Student: The site on this DUF4375 domain-containing protein from Actinomycetes mixes exposed aromatic rings with acidic loops and a few basic side chains. How does a 64-residue minibinder cover the greasy parts while accommodating the charges?

The target sequence: MSDAYSPVPELNLLREFDAGLDDYFSQGFELSEYGDSRGVDTWSDDPEFLGRFRVFANANGSGSLYAIWRVDDREDLADLPIVAFGDEGGVHLAARDLRALFQLLACDRYVYVFHEGLSLSDEERDRAKGRGSGEANRRYVTWLKQHFGLDPAEDPDDIVLAAEEEYAERFVAWMDRYVEDFAKDYEELTAP

The starting binder: SDFLEEAREYMSAAYGMSDDEFLDLFEDMFGDDPDAVDDFRSLLRQMRGFIEWEERRERRRRRR

Tutor: At the outset, the binder's helix 2 lies by target Tyr112, Phe114 and Arg125, while helix 4 runs past target Tyr110 and Tyr24 toward an acidic loop. Every structure and binding outcome here comes from computation, with no experiment behind it.

Student: Say we put G31V+D32A into the binder. Gain, loss or no real change?

Tutor: A large predicted gain, making this the baseline. Neither original residue has a steady contact. Now binder Val31 rests against target Asp122 and Arg125, and Ala32 against target Tyr112. Nonpolar side chains probably cover this surface better, though either substitution could be responsible.

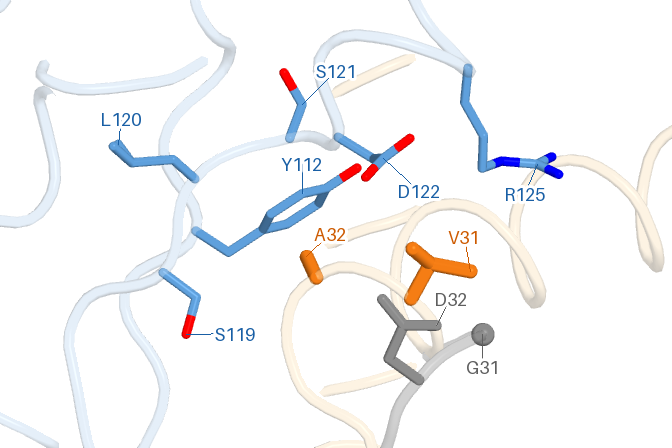
G31V+D32A near target Tyr112, Asp122 and Arg125, with the old binder overlaid on the new pose, old side chains gray, new ones orange and target residues blue. Dashes in these pictures mark polar contacts in a single prediction; some don't hold up in repeat predictions, and the text doesn't count them.

Student: Does M29K+A36I+F50Y help or hurt?

Tutor: It hurts badly in the prediction. Binder Met29 touches target Tyr112 and Phe114, and Ala36 touches Phe114, but neither replacement holds a contact. Binder Tyr50 adds hydrogen bonds to target Tyr110 and Arg131, yet the pose shifts and binder Asp24 loses its salt bridges. Uncovering the aromatic patch may be costly.

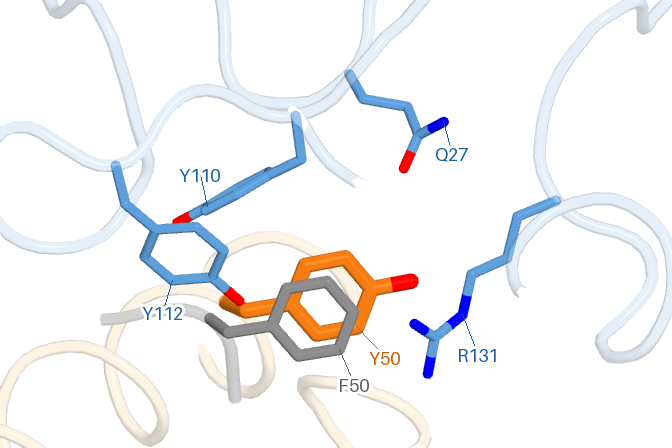
F50Y beside target Tyr110, Tyr112 and Arg131.

Student: Does S42M+W53N show enhanced affinity over the baseline?

Tutor: No, predicted affinity is greatly diminished. Binder Ser42 only grazes target Phe114, whereas Trp53 spreads across target Tyr24, Gln27, Gly28, Glu30 and Tyr110. Losing that broad ring is the likelier cause, but the variant cannot be placed reliably, so its contacts are unknown.

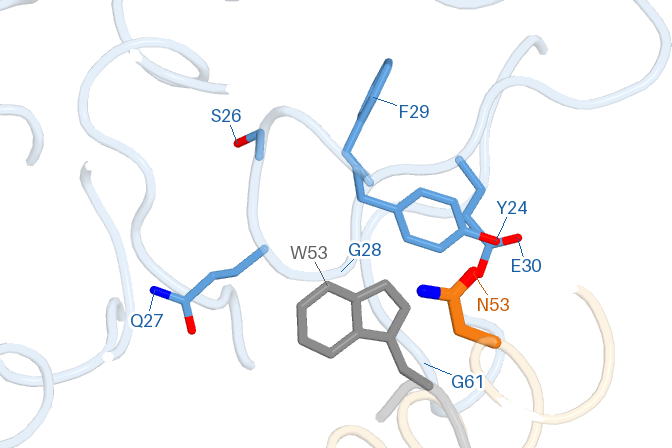
W53N overlaid on the earlier design's pose, near target Tyr24, Gln27, Gly28 and Glu30.

Student: Should I expect M29V+F50L to boost binding?

Tutor: Yes, a boost is predicted, and both substitutions join the baseline. Binder Val29 keeps target Phe114 but releases Tyr112, while Leu50 keeps target Tyr110 and trades Arg131 for Tyr112. Binder Ala32 also gains a backbone hydrogen bond to target Ser119. Smaller aliphatic groups may fit these rings more comfortably.

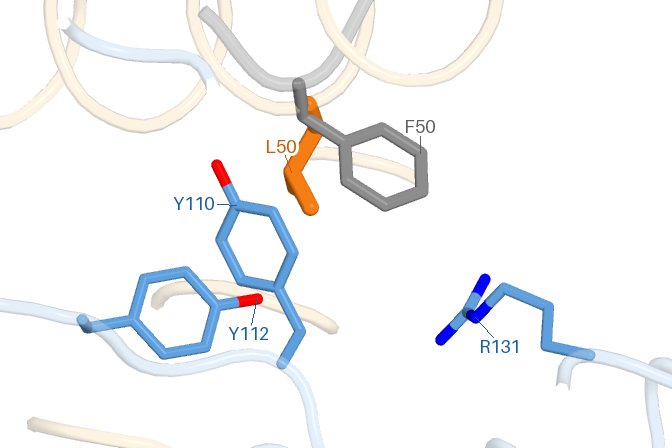
F50L beside target Tyr110, Tyr112 and Arg131.

Student: Following E27Y+R45T, how does the binder compare with the baseline?

Tutor: It is predicted to bind comparably, so the baseline stays. Binder Tyr27 lies against target Arg125 in place of a salt bridge. Binder Thr45 still touches target Glu88 but lacks arginine's bridges to Asp87 and Glu88. These ion pairs may be worth little, as is common where water competes.

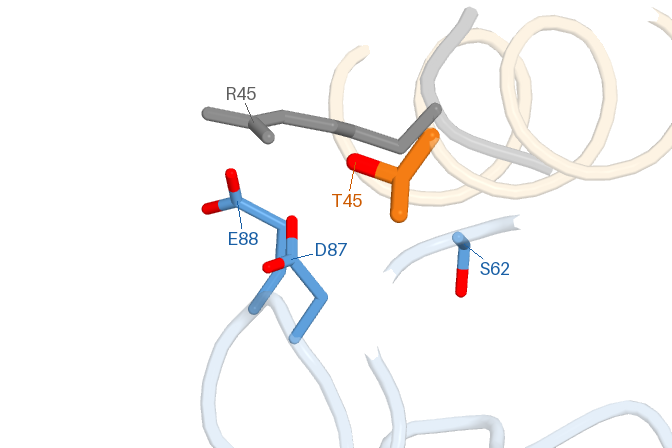
R45T near target Ser62, Asp87 and Glu88.

Student: Would you expect E52D+R60I to destabilise the complex?

Tutor: Yes, the modelled complex is destabilised. Binder position 52 only brushes target Gly61 either way. Binder Arg60, however, forms a salt bridge with target Asp18 and hydrogen bonds to the backbone of Asp18 and Leu21. Isoleucine can do neither and merely touches target Asp22 and Tyr24, which probably explains the decline.

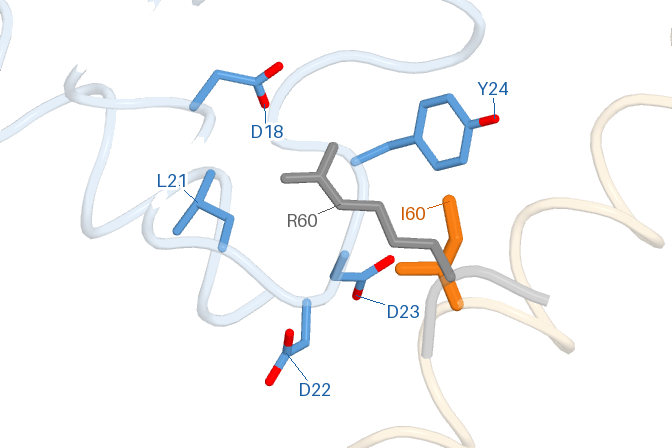
R60I beside target Asp18, Leu21, Asp22, Asp23 and Tyr24.

Student: Suppose we introduce D39Y+R57N. Gain, loss or no real change?

Tutor: A predicted loss. Binder Tyr39 reaches target Phe114, where aspartate only skims His115. Binder Asn57 exchanges a salt bridge with target Asp23 for a hydrogen bond to the Tyr24 backbone. The pose shifts and helix 2 loses bridges to target Arg125, Lys129 and Arg131, so the damage may be spread out.

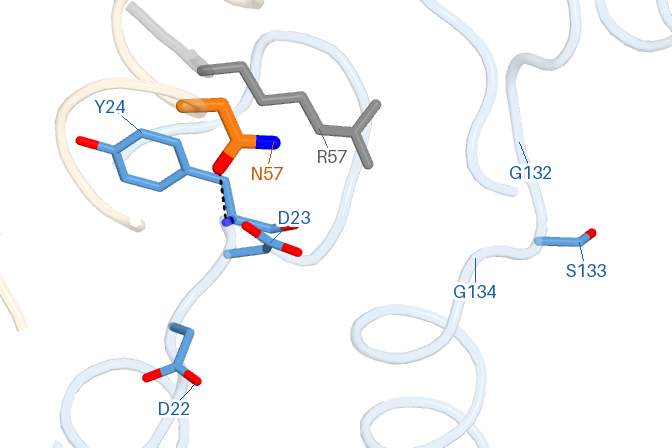
R57N near target Asp22, Asp23 and Tyr24.

Student: Is A32D+R41D+L50F a help or a hindrance?

Tutor: A large predicted hindrance. Binder Asp32 loses alanine's contacts with target Tyr112, Phe114 and Ser119, and neighbouring Val31 disengages too. Binder Asp41 puts negative charge near target Glu88, which arginine touches in the baseline. Binder Phe50 turns from target Tyr112 back to Arg131. A carboxylate at 32 plausibly resists burial against aromatic rings, but it is one of three changes.

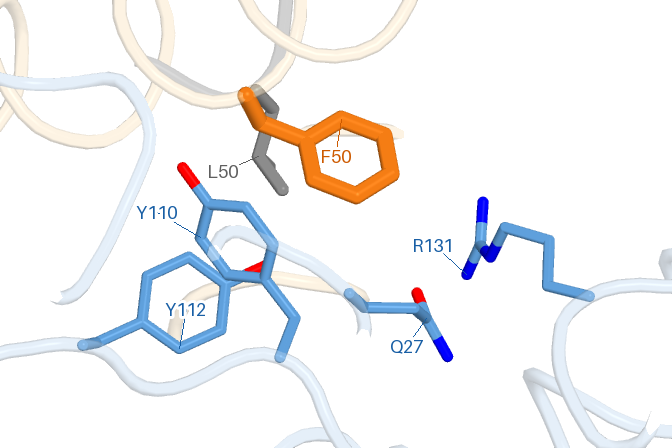
L50F beside target Tyr110, Tyr112 and Arg131.

Student: Is affinity enhanced with A36R+R57F+R64M?

Tutor: No, it is predicted to be diminished. Binder Arg36 keeps alanine's contact with target Phe114 and adds hydrogen bonds to Ser119 and the Leu118 backbone. Binder Phe57 and Met64 stay against target Asp23 and Asp22, respectively, but cannot form salt bridges, and Ala32 loses its bond to target Ser119. The new contacts apparently fail to compensate.

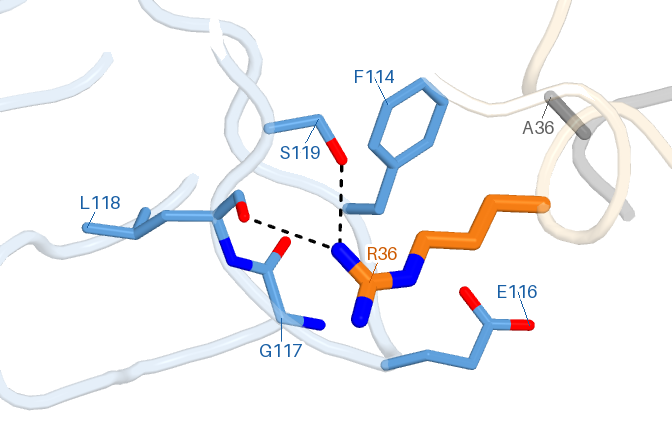
A36R near target Phe114, Glu116, Leu118 and Ser119.

Student: Should V29M+R41D+R57K give binding a boost?

Tutor: No, expect no change, and the baseline stands. Binder Met29 touches target Tyr112 instead of Phe114, Asp41 loses touch with target Glu88, and Lys57 keeps target Tyr24 without the Asp23 bridge. So R41D is tolerable here, which points suspicion for the earlier large loss toward A32D or L50F.

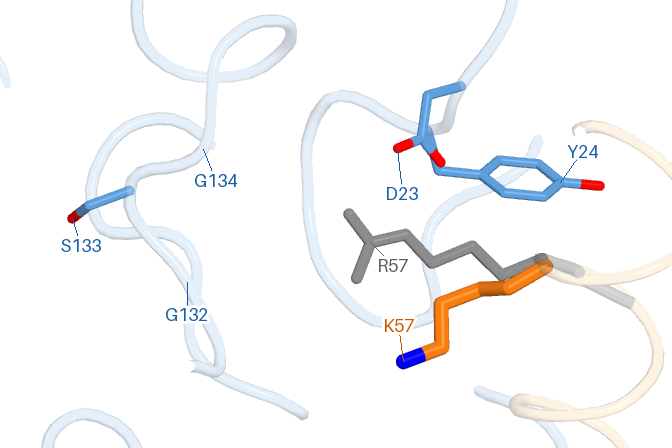
R57K near target Asp23 and Tyr24.

Student: How does D24F+R60L compare with the baseline?

Tutor: It is predicted to bind worse. Binder Phe24 keeps a backbone hydrogen bond to target Arg125 but forfeits aspartate's bridges to Arg125 and Lys129. Binder Leu60 leans on target Asp22, Asp23 and Tyr24 without arginine's bonds to Asp18 and Leu21. Both substitutions leave charged target groups without their partners, so either may contribute.

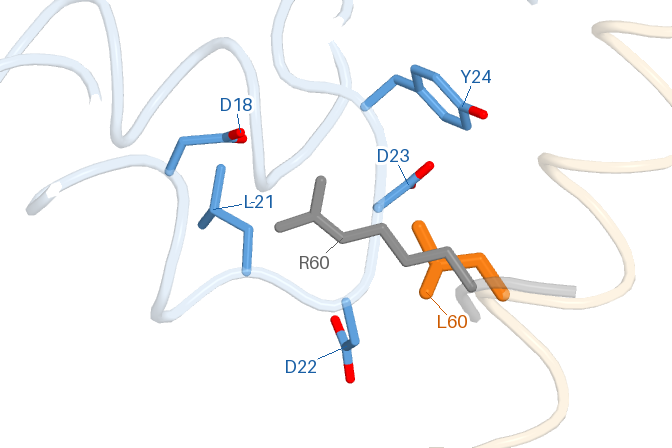
R60L beside target Asp18, Leu21, Asp22, Asp23 and Tyr24.

Student: Would L4R+F40L+R45A destabilise the complex?

Tutor: No, it is predicted to be stabilised, and this becomes the baseline. Binder positions 4 and 40 have no steady target contact before or after. Binder Ala45 touches target Glu88 but gives up the bridges to Asp87 and Glu88, again suggesting they are dispensable. Binder Asp39 gains a hydrogen bond to target His115, but the contacts don't clearly explain the improvement.

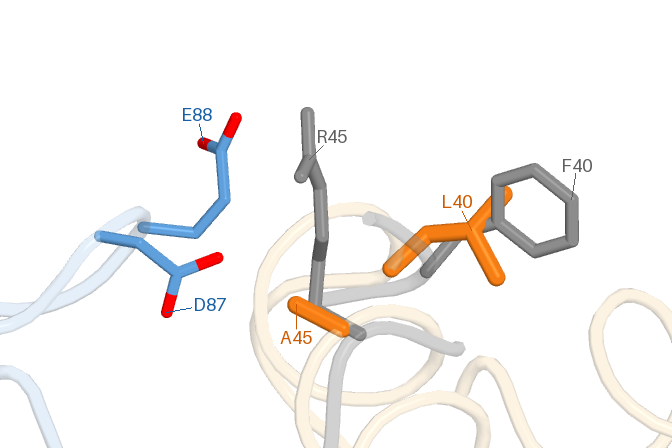
R45A+F40L, shown with target Asp87 and Glu88.

Student: Say we make V29W+D33E+R61N. Gain, loss or neither?

Tutor: A large predicted loss. Binder Trp29 adds target Tyr112 to valine's Phe114 contact, Glu33 gains a hydrogen bond to target Ser119, and Asn61 swaps contact with target Asp23 for a bond to the Asp22 backbone. Meanwhile, binder Ala32 and Gln46 lose hydrogen bonds to target Ser119 and Val113. Tryptophan's bulk may disturb its neighbours, though that is an inference.

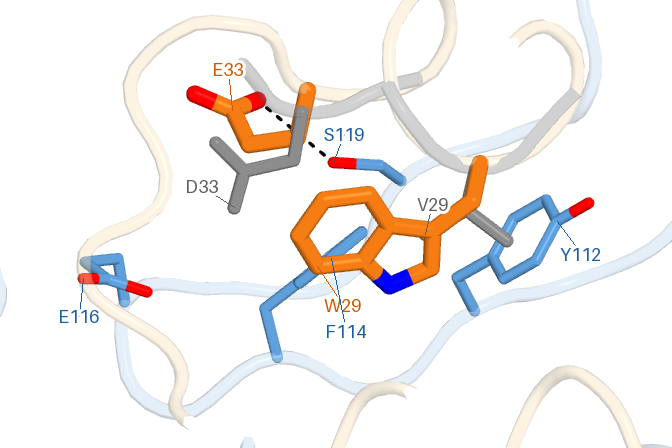
V29W+D33E near target Tyr112, Phe114, Glu116 and Ser119.

Student: Does E27L+R64Y help or hurt?

Tutor: Neither, in the prediction, so the baseline is kept. Binder position 27 hardly reaches target Arg125 with either residue, and Tyr64 rests on target Asp22 as arginine does. Both positions seem peripheral.

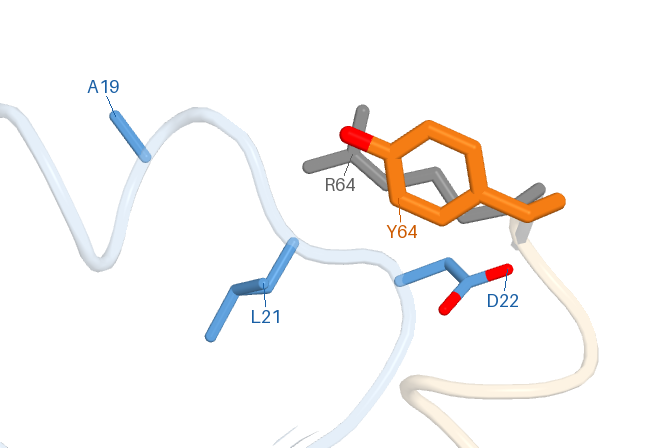
R64Y near target Ala19, Leu21 and Asp22.

Student: Does R57K+R60E+R61E enhance affinity?

Tutor: No, predicted affinity is sharply diminished. Binder Lys57 lacks the bridge to target Asp23, Glu60 loses arginine's whole network and only grazes target Tyr24, and Glu61 brings like charge near Asp23. R57K is tolerated in an earlier design, so the likelier cause is two carboxylates facing an acidic loop.

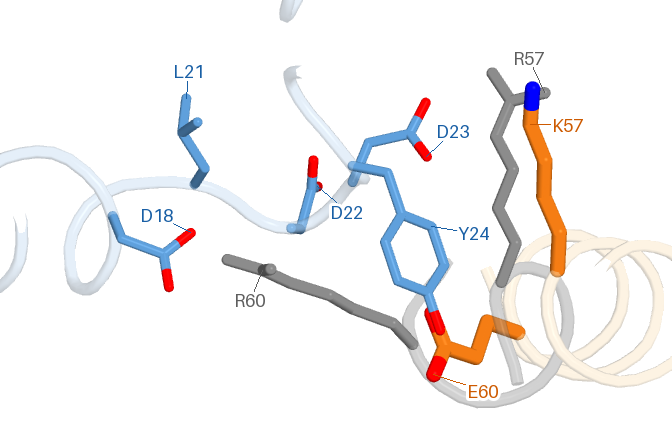
R60E+R57K beside target Asp18, Leu21, Asp22, Asp23 and Tyr24.

Student: Which design is best overall, and what does this target want?

Tutor: The best carries L4R+M29V+G31V+D32A+F40L+R45A+F50L. It has a confidently modelled interface and is predicted to bind far better than the start.

Its sequence: SDFREEAREYMSAAYGMSDDEFLDLFEDVFVADPDAVDDLRSLLAQMRGLIEWEERRERRRRRR

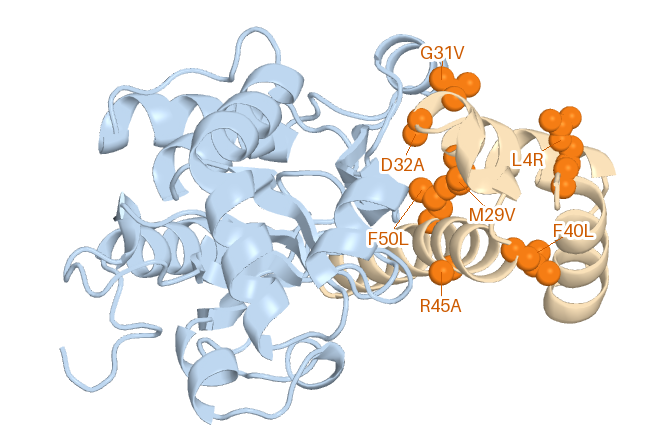
The whole final complex, with the target pale blue, the binder pale orange and side chains that differ from the start as orange spheres.

Tutor: Since the substitutions come in groups, individual credit remains uncertain. Around target Tyr110, Tyr112 and Phe114, the predictions favor modest nonpolar side chains: valine or methionine at binder position 29, alanine at 32 and 36, and leucine at 50. Binder Val31 extends that cover to target Asp122 and Arg125, Gln46 bonds to the target Val113 backbone, and Trp53 supplies a broad ring by target Tyr24.

They also favor charge in particular places: binder Arg60 at target Asp18 and the adjoining backbone, probably a basic residue at 57, and Asp24 facing target Arg125 and Lys129. Binder positions 27, 41, 45 and 64 look more permissive. The changes to avoid are lysine or tryptophan at binder position 29, aspartate at 32, shrinking Trp53, replacing Arg60, and turning acidic side chains toward the target's Asp18 to Asp23 stretch.